# Mutating an antibody Fv against a DUF6881 domain-containing protein

A proline marks this site, lying in a loop just ahead of a helix, with side chains from the antibody's heavy chain gathered around it. It belongs to our target, a DUF6881 domain-containing protein from Pseudomonadota. The structures and binding outcomes described here all come from computer prediction, with nothing measured at the bench.

Target sequence: MNYIKVKWVHNFTDEPVWLYSELNDSREETRKVEIFPDGSYCYAYDEKSSGTTLLSITPLPTLEEIAEDPQFLPEEIQIGEFEEAWAKAVSG

Starting Fv: VH: EVQLVESGPGLVQPSQSLSITCTVSGFSLSYHDVHWVRQSPGKGLEWLGVIDHYGATLYNAAFISRLSITKDNSKSQVFFKMNSLQPNDTAVYYCDRENVFLRALAYWGQGTLVTVSA VL: DVLMTQSPLSLPVSLGDQASISCRSSQTLLDSRGFTFLEWYLQKPGQSPKLLIYKISKRKYGVPDRFSGSGSGTDFTLKISRVEAEDLGVYYCFQRTDTSATFGGGTKLEIK

Predicted starting complex, target first:
């Protein structure tokens, strides 16, 4: 499993500002956390989700390919940082 | 830098097949979907189809009987083939890549003009 | 198939005017996950189309804030608050569902 987060720079009120992804070896998303401008956390895994958050139906591209659009600031993270975001999303 | 470049025959005789190659750079076809769109004076923009990251296709119903989209990830190429061309198939043909977060056609090739002689 | 109807076909304006372009679908544009994917593209003469707006109202990065999109159900609108010379060209709406994708017929924004 690889873990990434993406900062999405925008002024929308209803799109996430942070996207956290757990990725398998094929870069398919297996768990997701989205953090919205109001500070709310939403999640998705398998068939379960909260809010409007859904797993990507496509593999996530590489960090370099994500960053081609300057609104998106990706970085690799460790499982511990993902698990902190995940715990907040599922407990809320 | 993301680039898509269409390469086609320019002129096609009626009833013949059209083949266009979309050569991509700056990204992997394993992680991105590629669409085909054409533009004609009579109909403006028409969406023709898509080949997804796994190689699965969806075609415009009006073209499904004569259209085939394939790809070779290792060559960074997508192949467009359309059979039985007629003069009203004269158009500029584009290949396009969507942005995975926007889910919109953010990257367009320059297009290639295909003329079907009368 | 989903039909997309744009109006007007031609929209003559003076620079600085407000412009409004309509797009109507033959059925609701809700996908299987509950999202609506309606987009607006501008094609300037001699250029490839460029994405302006996605998901009805979201401006692509770098698109000026004089462009706004709105709508729901089957009725969608692109507005330009103050037309500039660089805004001239043909505007297309575009819908996407799980099973189809369709452009509108286009609206030419041109000088009176």
């Amino acid at each position: 499993m690889n873990y990434i987060k993406v900062k999405w720079v925008h002024n929308f009120t209803d799109e996430p500002v942070w996207l956290y992804s757990e990725l398998n070896d094929s870069r398919e998303e297996t768990r997701k956390v989205e953090i919205f401008p109001d500070g709310s956390y939403c999640y998705a895994y398998d068939e379960k989700s909260s809010g409007t958050t859904l797993l990507s139906i496509t593999p996530l591209p590489t960090l370099e390919e994500i960053a081609e659009d300057p609104q998106f600031l990706p970085e690799e993270i460790q499982i511990g940082e993902f698990e902190e975001a995940w715990a907040k999303a599922v407990s809320g | 830098e993301v680039q898509l470049v269409e390469s086609g025959p320019g002129l096609v005789q009626p009833s013949q097949s059209l083949s266009i190659t979309c050569t991509v750079s700056g990204f992997s076809l394993s992680y991105h979907d590629v669409h085909w769109v054409r533009q004609s004076p009579g109909k403006g923009l028409e969406w023709l189809g898509v080949i997804d990251h796994y190689g699965a296709t969806l075609y415009n119903a009006a073209f499904i009987s004569r259209l085939s989209i394939t790809k070779d990830n290792s060559k960074s190429q997508v192949f467009f083939k359309m059979n039985s061309l007629q003069p009203n198939d004269t158009a500029v043909y584009y290949c396009d890549r969507e942005n995975v977060f926007l889910r919109a056609l953010a990257y367009w090739g320059q297009g290639t003009l295909v003329t079907v002689s009368a | 198939d989903v039909l997309m109807t744009q109006s007007p076909l031609s929209l003559p304006v003076s620079l600085g005017d407000q412009a409004s372009i309509s797009c109507r679908s033959s059925q609701t544009l809700l996908d299987s996950r509950g999202f609506t994917f309606l987009e607006w593209y501008l094609q300037k003469p001699g250029q490839s189309p460029k994405l302006l707006i996605y998901k009805i109202s979201k401006r692509k990065y770098g698109v000026p804030d004089r462009f706004s999109g709105s709508g729901s159900g089957t009725d969608f609108t692109l507005k330009i608050s103050r037309v500039e010379a660089e805004d001239l060209g043909v505007y297309y709406c575009f819908q996407r569902t799980d099973t189809s994708a369709t452009f509108g017929g286009g609206t030419k924004l041109e000088i009176k």

HC and LC denote the binder's heavy and light chains, each numbered sequentially. The proline is target Pro61, and CDR-H1 spans the surface from there to target Glu65. CDR-H3 reaches toward target Leu19, Ile66 and Phe72, while CDR-L1 lies against target Thr52 and Leu54, and CDR-L2 meets the loop carrying target Phe12, Asp14 and Glu15. Each round mutates the parent sequence, meaning the best design so far, and is compared with it.

## Round 1: LC Y54I + LC Y61N

With LC Y54I + LC Y61N in place, predicted binding is weaker than for the parent sequence. Framework LC Tyr54 grazes target Trp8 and Phe12, whereas isoleucine makes no lasting contact. In CDR-L2, LC Tyr61 rests on target Pro70 and Gln71, but asparagine only brushes Gln71. Lost aromatic surface is a plausible cause, though we cannot divide the blame.

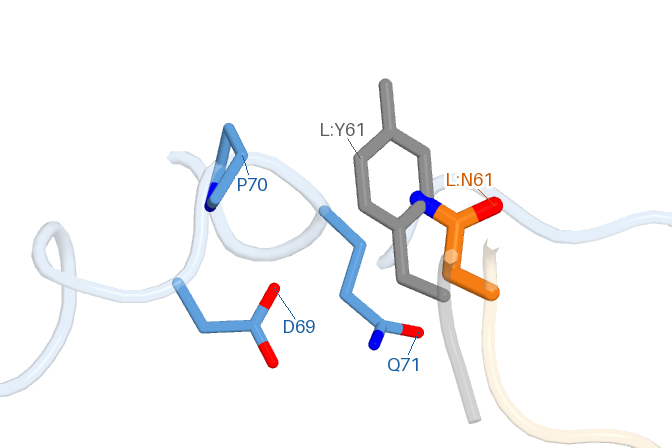
LC Y61N beside target Asp69, Pro70 and Gln71, with the old side chain gray, the new one orange and target residues blue. In every panel, a dashed line is a polar contact in that particular model; the discussion ignores those that don't recur across predictions.

## Round 2: HC H53Q + LC L38F

HC H53Q + LC L38F renders the binder much less potent in the prediction. Glutamine keeps the packing of CDR-H2 His53 on target Thr58 and Pro59, and neither residue at LC 38, in CDR-L1, steadily touches the target.

The losses lie elsewhere: hydrogen bonds from HC His32 to target Glu65 and HC Tyr54 to target Glu28, and the salt bridge from LC Lys58 to target Glu15. Either mutation might be disturbing how the loops sit.

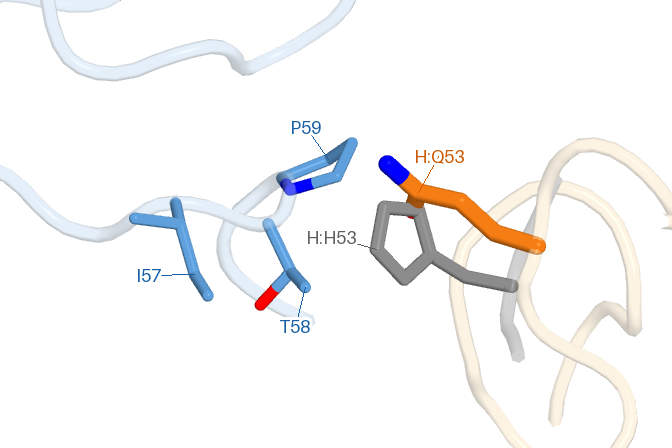
HC H53Q near target Ile57, Thr58 and Pro59.

## Round 3: HC V100A

The HC V100A variant shows poorer predicted binding. This CDR-H3 position leans on target Pro61 both before and after the change. Alanine has only a methyl group to offer the proline ring, so it probably fills the space less well.

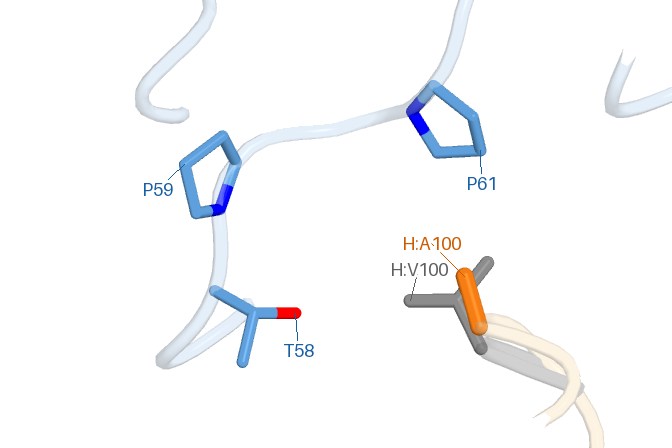
HC V100A with target Thr58, Pro59 and Pro61.

## Round 4: HC D33N

Here's the deal with HC D33N: it is predicted to bind about as well as the parent sequence. Aspartate and asparagine at this CDR-H1 position both just skim target Thr58. The negative charge apparently matters little there, and the mutation is not kept.

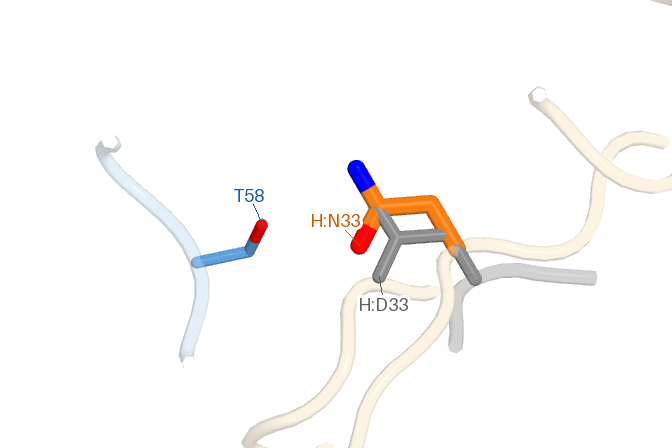
HC D33N next to target Thr58.

## Round 5: HC V100H

Against the target, HC V100H performs better than the parent sequence in the model. Where valine packs only on target Pro61, histidine also lies against Thr58 and Leu60 and hydrogen-bonds to Thr58. Next door, HC Phe101 picks up target Val6.

An imidazole combines a flat packing face with polar nitrogens, which seems to suit a loop that mixes hydrophobic and hydroxyl groups. Alanine's result fits the same idea of a space worth filling. This variant becomes the parent sequence.

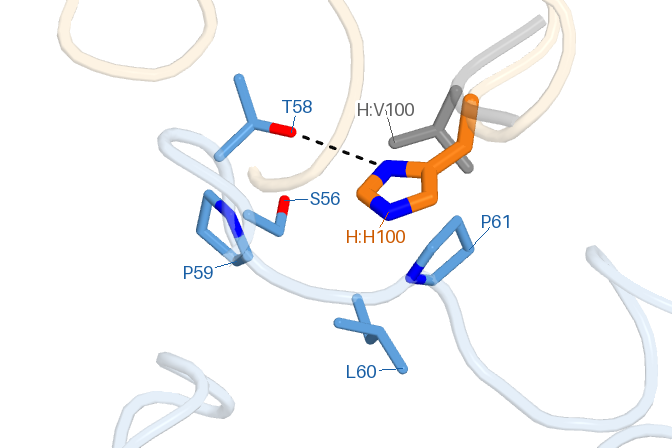
HC V100H with target Ser56, Thr58, Pro59, Leu60 and Pro61.

## Round 6: HC F101N

The predicted interaction suffers badly with HC F101N. The CDR-H3 phenylalanine nestles among target Val6, Leu19, Ile66 and Phe72, and asparagine retains only Phe72. The hydrogen bond from HC His32 to target Glu65 also goes. A small polar amide presumably leaves much of this hydrophobic pocket unfilled.

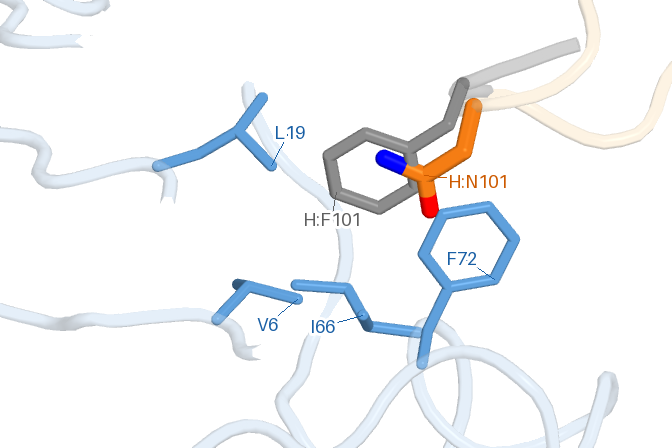
HC F101N among target Val6, Leu19, Ile66 and Phe72.

## Round 7: HC S28E + HC F101Y

With HC S28E + HC F101Y in place, computed binding is about the same as for the parent sequence. HC 28, in CDR-H1, hydrogen-bonds to target Glu65 through the backbone, and that bond survives the new side chain. Tyrosine at HC 101 keeps target Leu19, Ile66 and Phe72 but loses Val6. The pair appears tolerated, and neither mutation is carried forward.

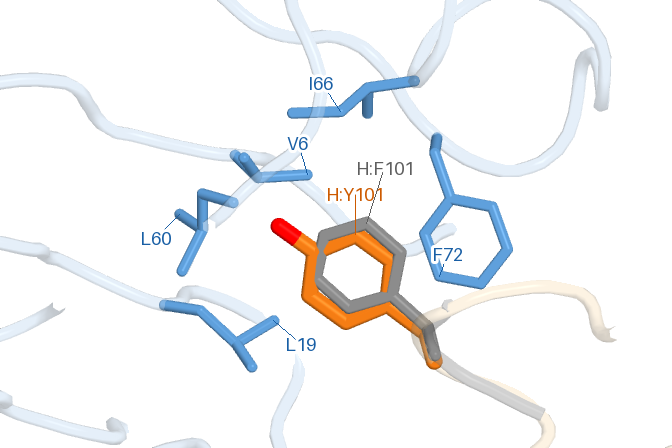
HC F101Y with target Val6, Leu19, Leu60, Ile66 and Phe72.

## Round 8: HC Y107F

HC Y107F leaves the binder neither more nor less potent in the prediction. This CDR-H3 tyrosine hydrogen-bonds to target Glu68, while phenylalanine, lacking the hydroxyl, packs against that residue instead. The bond thus seems dispensable while a ring remains, perhaps because water can satisfy the glutamate. Tyrosine stays.

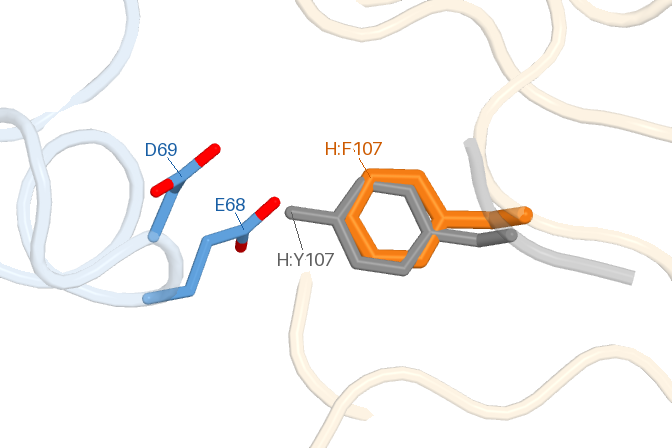
HC Y107F beside target Glu68 and Asp69.

## Round 9: LC K55L + LC Y61F

The LC K55L + LC Y61F variant shows far poorer modelled binding. In CDR-L2, LC Lys55 forms a salt bridge with target Glu15, which leucine hardly reaches. Phenylalanine at LC 61 preserves the tyrosine's contact with target Gln71 and adds Pro70. The broken charge pair is the likelier culprit, although neither mutation is tested alone.

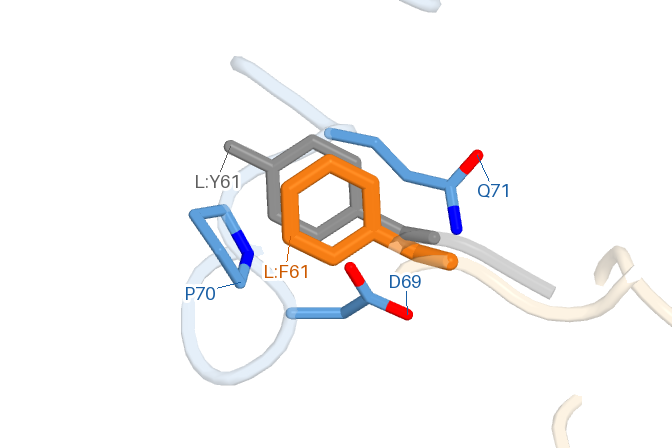
LC Y61F near target Asp69, Pro70 and Gln71.

## Round 10: HC L102I + LC R33Y

As for HC L102I + LC R33Y, the variant is predicted to bind better than the parent sequence. In CDR-H3, HC Leu102 rests on target Trp8 at this stage, whereas isoleucine only glances off Phe72. In CDR-L1, tyrosine takes over the packing of LC Arg33 on target Leu54.

An aromatic ring may partner leucine better than a flexible, charged arginine does, and a beta-branched isoleucine might steady CDR-H3. The contacts do not settle the matter, so the credit goes to the pair. Both mutations enter the parent sequence.

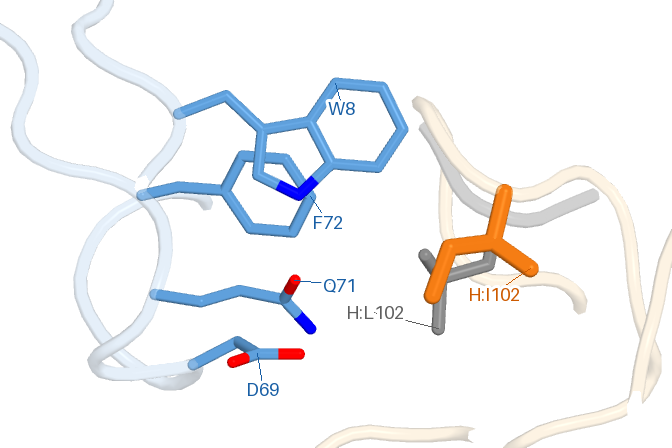
HC L102I with target Trp8, Asp69, Gln71 and Phe72.

## Round 11: HC F101Y

Against the target, HC F101Y on its own is computed to perform on par with the new parent sequence. This time tyrosine matches phenylalanine in touching target Val6, Leu19, Ile66 and Phe72. The pocket seems to accept the hydroxyl without rewarding it, so phenylalanine remains.

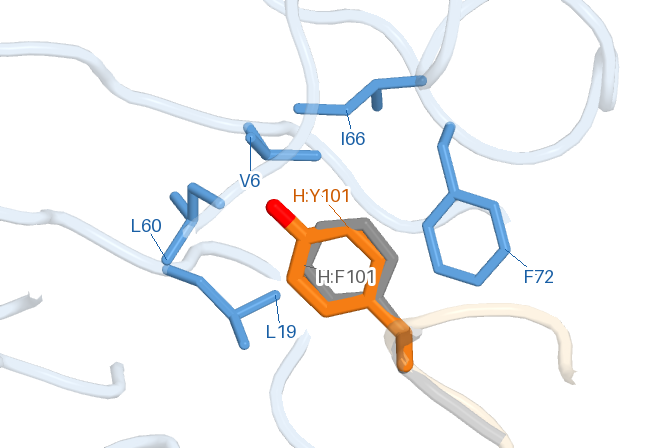
HC F101Y amid target Val6, Leu19, Leu60, Ile66 and Phe72.

## Round 12: LC K58I

The modelled interaction suffers greatly with LC K58I. This CDR-L2 lysine packs on target Phe12 and Glu15 while forming salt bridges with Asp14 and Glu15. Isoleucine keeps the packing but cannot pair with the acids, which probably explains the drop.

Elsewhere, HC Ser28 and HC Tyr107 lose their hydrogen bonds to target Glu65 and Glu68, respectively, and LC Tyr54 comes off target Phe12. A new salt bridge from HC Arg97 to target Glu65 does not make up the difference.

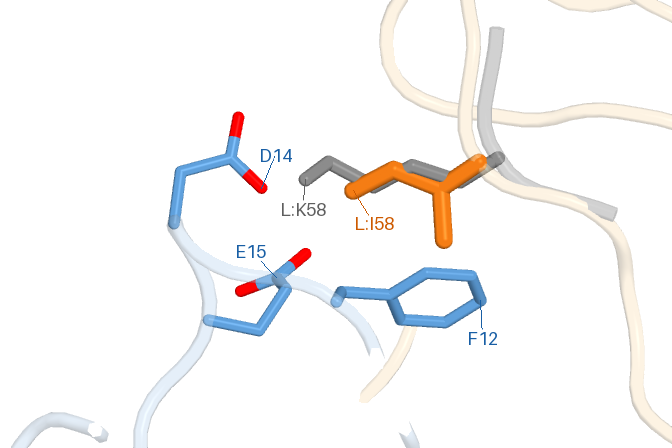
LC K58I facing target Phe12, Asp14 and Glu15.

## Round 13: HC F101W

With HC F101W in place, predicted binding is much weaker than for the parent sequence. Tryptophan touches target Val6, Leu19, Ile66 and Phe72 just as phenylalanine does, so the contacts alone give no explanation. Taken with the asparagine and tyrosine results, this suggests a pocket that fits a six-membered ring and accommodates the bulkier indole poorly.

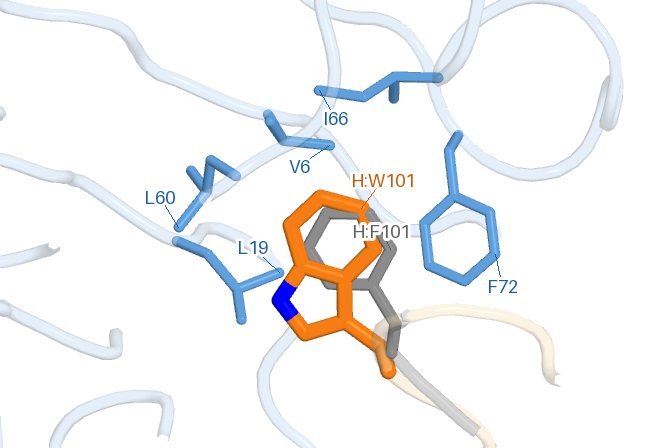
HC F101W with target Val6, Leu19, Leu60, Ile66 and Phe72.

## Round 14: HC G26Y

HC G26Y leaves predicted potency essentially where it was. The CDR-H1 glycine grazes target Glu65, and tyrosine does little more, brushing Glu65 and Glu68. HC Tyr31 gains packing on target Thr62, and HC His100 a hydrogen bond to the backbone of target Pro59, without evident benefit. The ring probably lies too far out to help, and it is not kept.

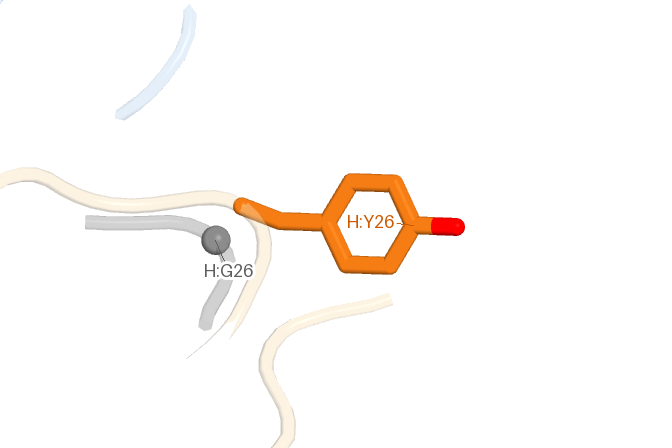
HC G26Y, with no target residue close enough to be drawn.

## Round 15: HC Y107N + LC F35L

The HC Y107N + LC F35L variant shows much poorer predicted binding. HC Tyr107 packs on and hydrogen-bonds to target Glu68, and LC Phe35, in CDR-L1, rests on target Thr52. Neither smaller replacement holds a contact. HC His32 also loses its bond to target Glu65, and LC Tyr54 its packing on target Phe12. Reach may matter at either position, but the double mutation cannot tell us which.

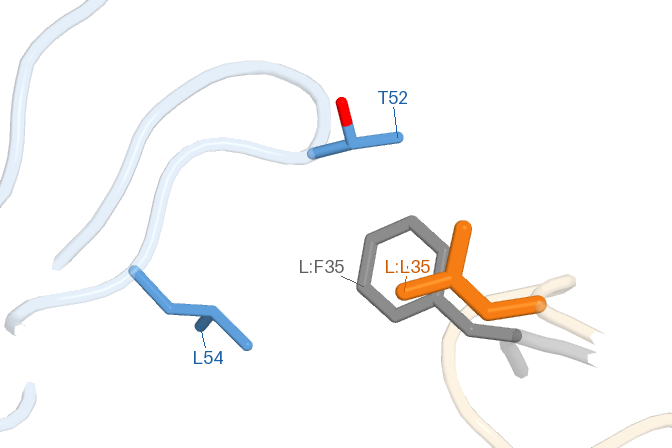
LC F35L near target Thr52 and Leu54.

## Round 16: LC K58L

LC K58L is expected to bind far worse than the parent sequence. Like isoleucine, leucine still packs on target Phe12 and Glu15 but forfeits the salt bridges to Asp14 and Glu15. Again HC Tyr107 loses its bond to target Glu68, and LC Tyr54 leaves target Phe12. Such similar results from differently branched side chains point to the missing positive charge.

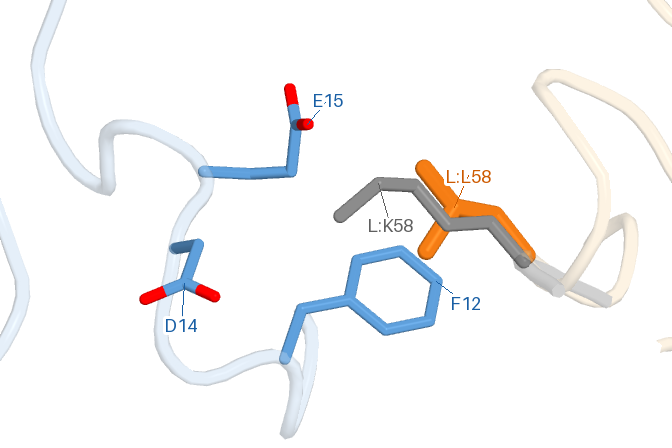
LC K58L beside target Phe12, Asp14 and Glu15.

## Round 17: HC F27Y

Against the target, HC F27Y performs worse than the parent sequence in the prediction. Either ring at this CDR-H1 position packs on target Glu65, so the contacts leave the loss unexplained. The added hydroxyl may sit awkwardly within the loop, but that is conjecture.

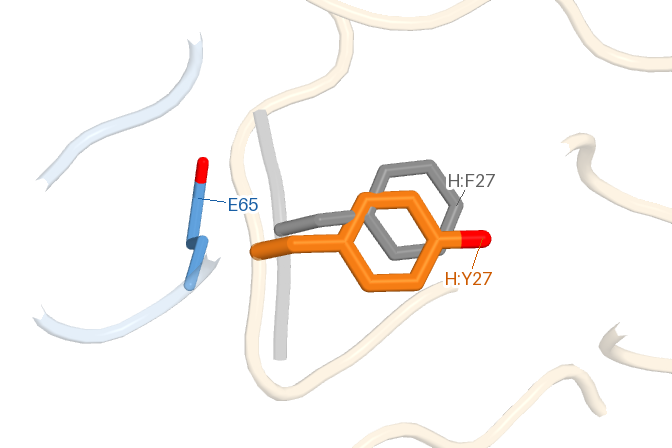
HC F27Y next to target Glu65.

## The final design and what this target wants

The best design is the parent sequence from round 10, carrying HC V100H + HC L102I + LC R33Y. It is predicted to bind far better than the starting Fv, and its interface is modelled with confidence.

Final Fv: VH: EVQLVESGPGLVQPSQSLSITCTVSGFSLSYHDVHWVRQSPGKGLEWLGVIDHYGATLYNAAFISRLSITKDNSKSQVFFKMNSLQPNDTAVYYCDRENHFIRALAYWGQGTLVTVSA VL: DVLMTQSPLSLPVSLGDQASISCRSSQTLLDSYGFTFLEWYLQKPGQSPKLLIYKISKRKYGVPDRFSGSGSGTDFTLKISRVEAEDLGVYYCFQRTDTSATFGGGTKLEIK

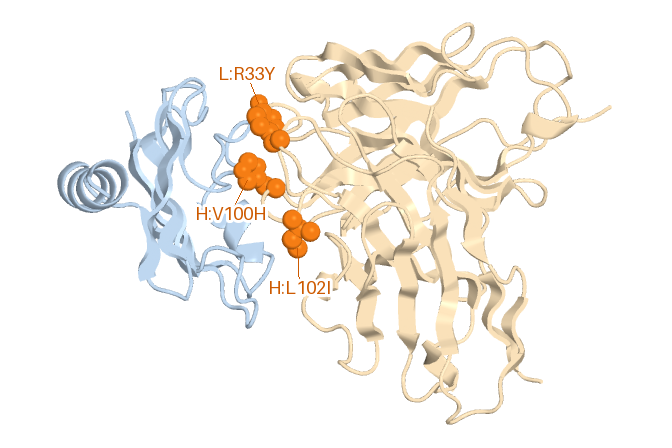
The whole final complex, with the target pale blue, the binder pale orange and side chains that differ from the start as orange spheres.

In CDR-H3, the predictions favor histidine at HC 100, packing on target Thr58, Leu60 and Pro61 and, in the final model, hydrogen-bonding to Ser56 and Thr58. Beside it, HC 101 needs phenylalanine or tyrosine for the pocket of target Val6, Leu19, Ile66 and Phe72. The other clear preference is lysine at LC 58, facing target Asp14 and Glu15, probably supported by LC Lys55.

Around these anchors, the predictions favor HC Phe27 against target Glu65, and HC Ile102 together with LC Tyr33, the latter on target Leu54. Tyrosine and phenylalanine serve equally at HC 107, by target Glu68. HC His53, LC Leu38 and the rings at LC 35, 54 and 61 seem worth keeping, though that evidence comes only from paired mutations.

The changes to avoid, on these predictions, are shrinking HC 100 to alanine, putting asparagine or tryptophan at HC 101, adding a hydroxyl to HC Phe27, and bringing aliphatic side chains in place of lysine to the target's acidic loop.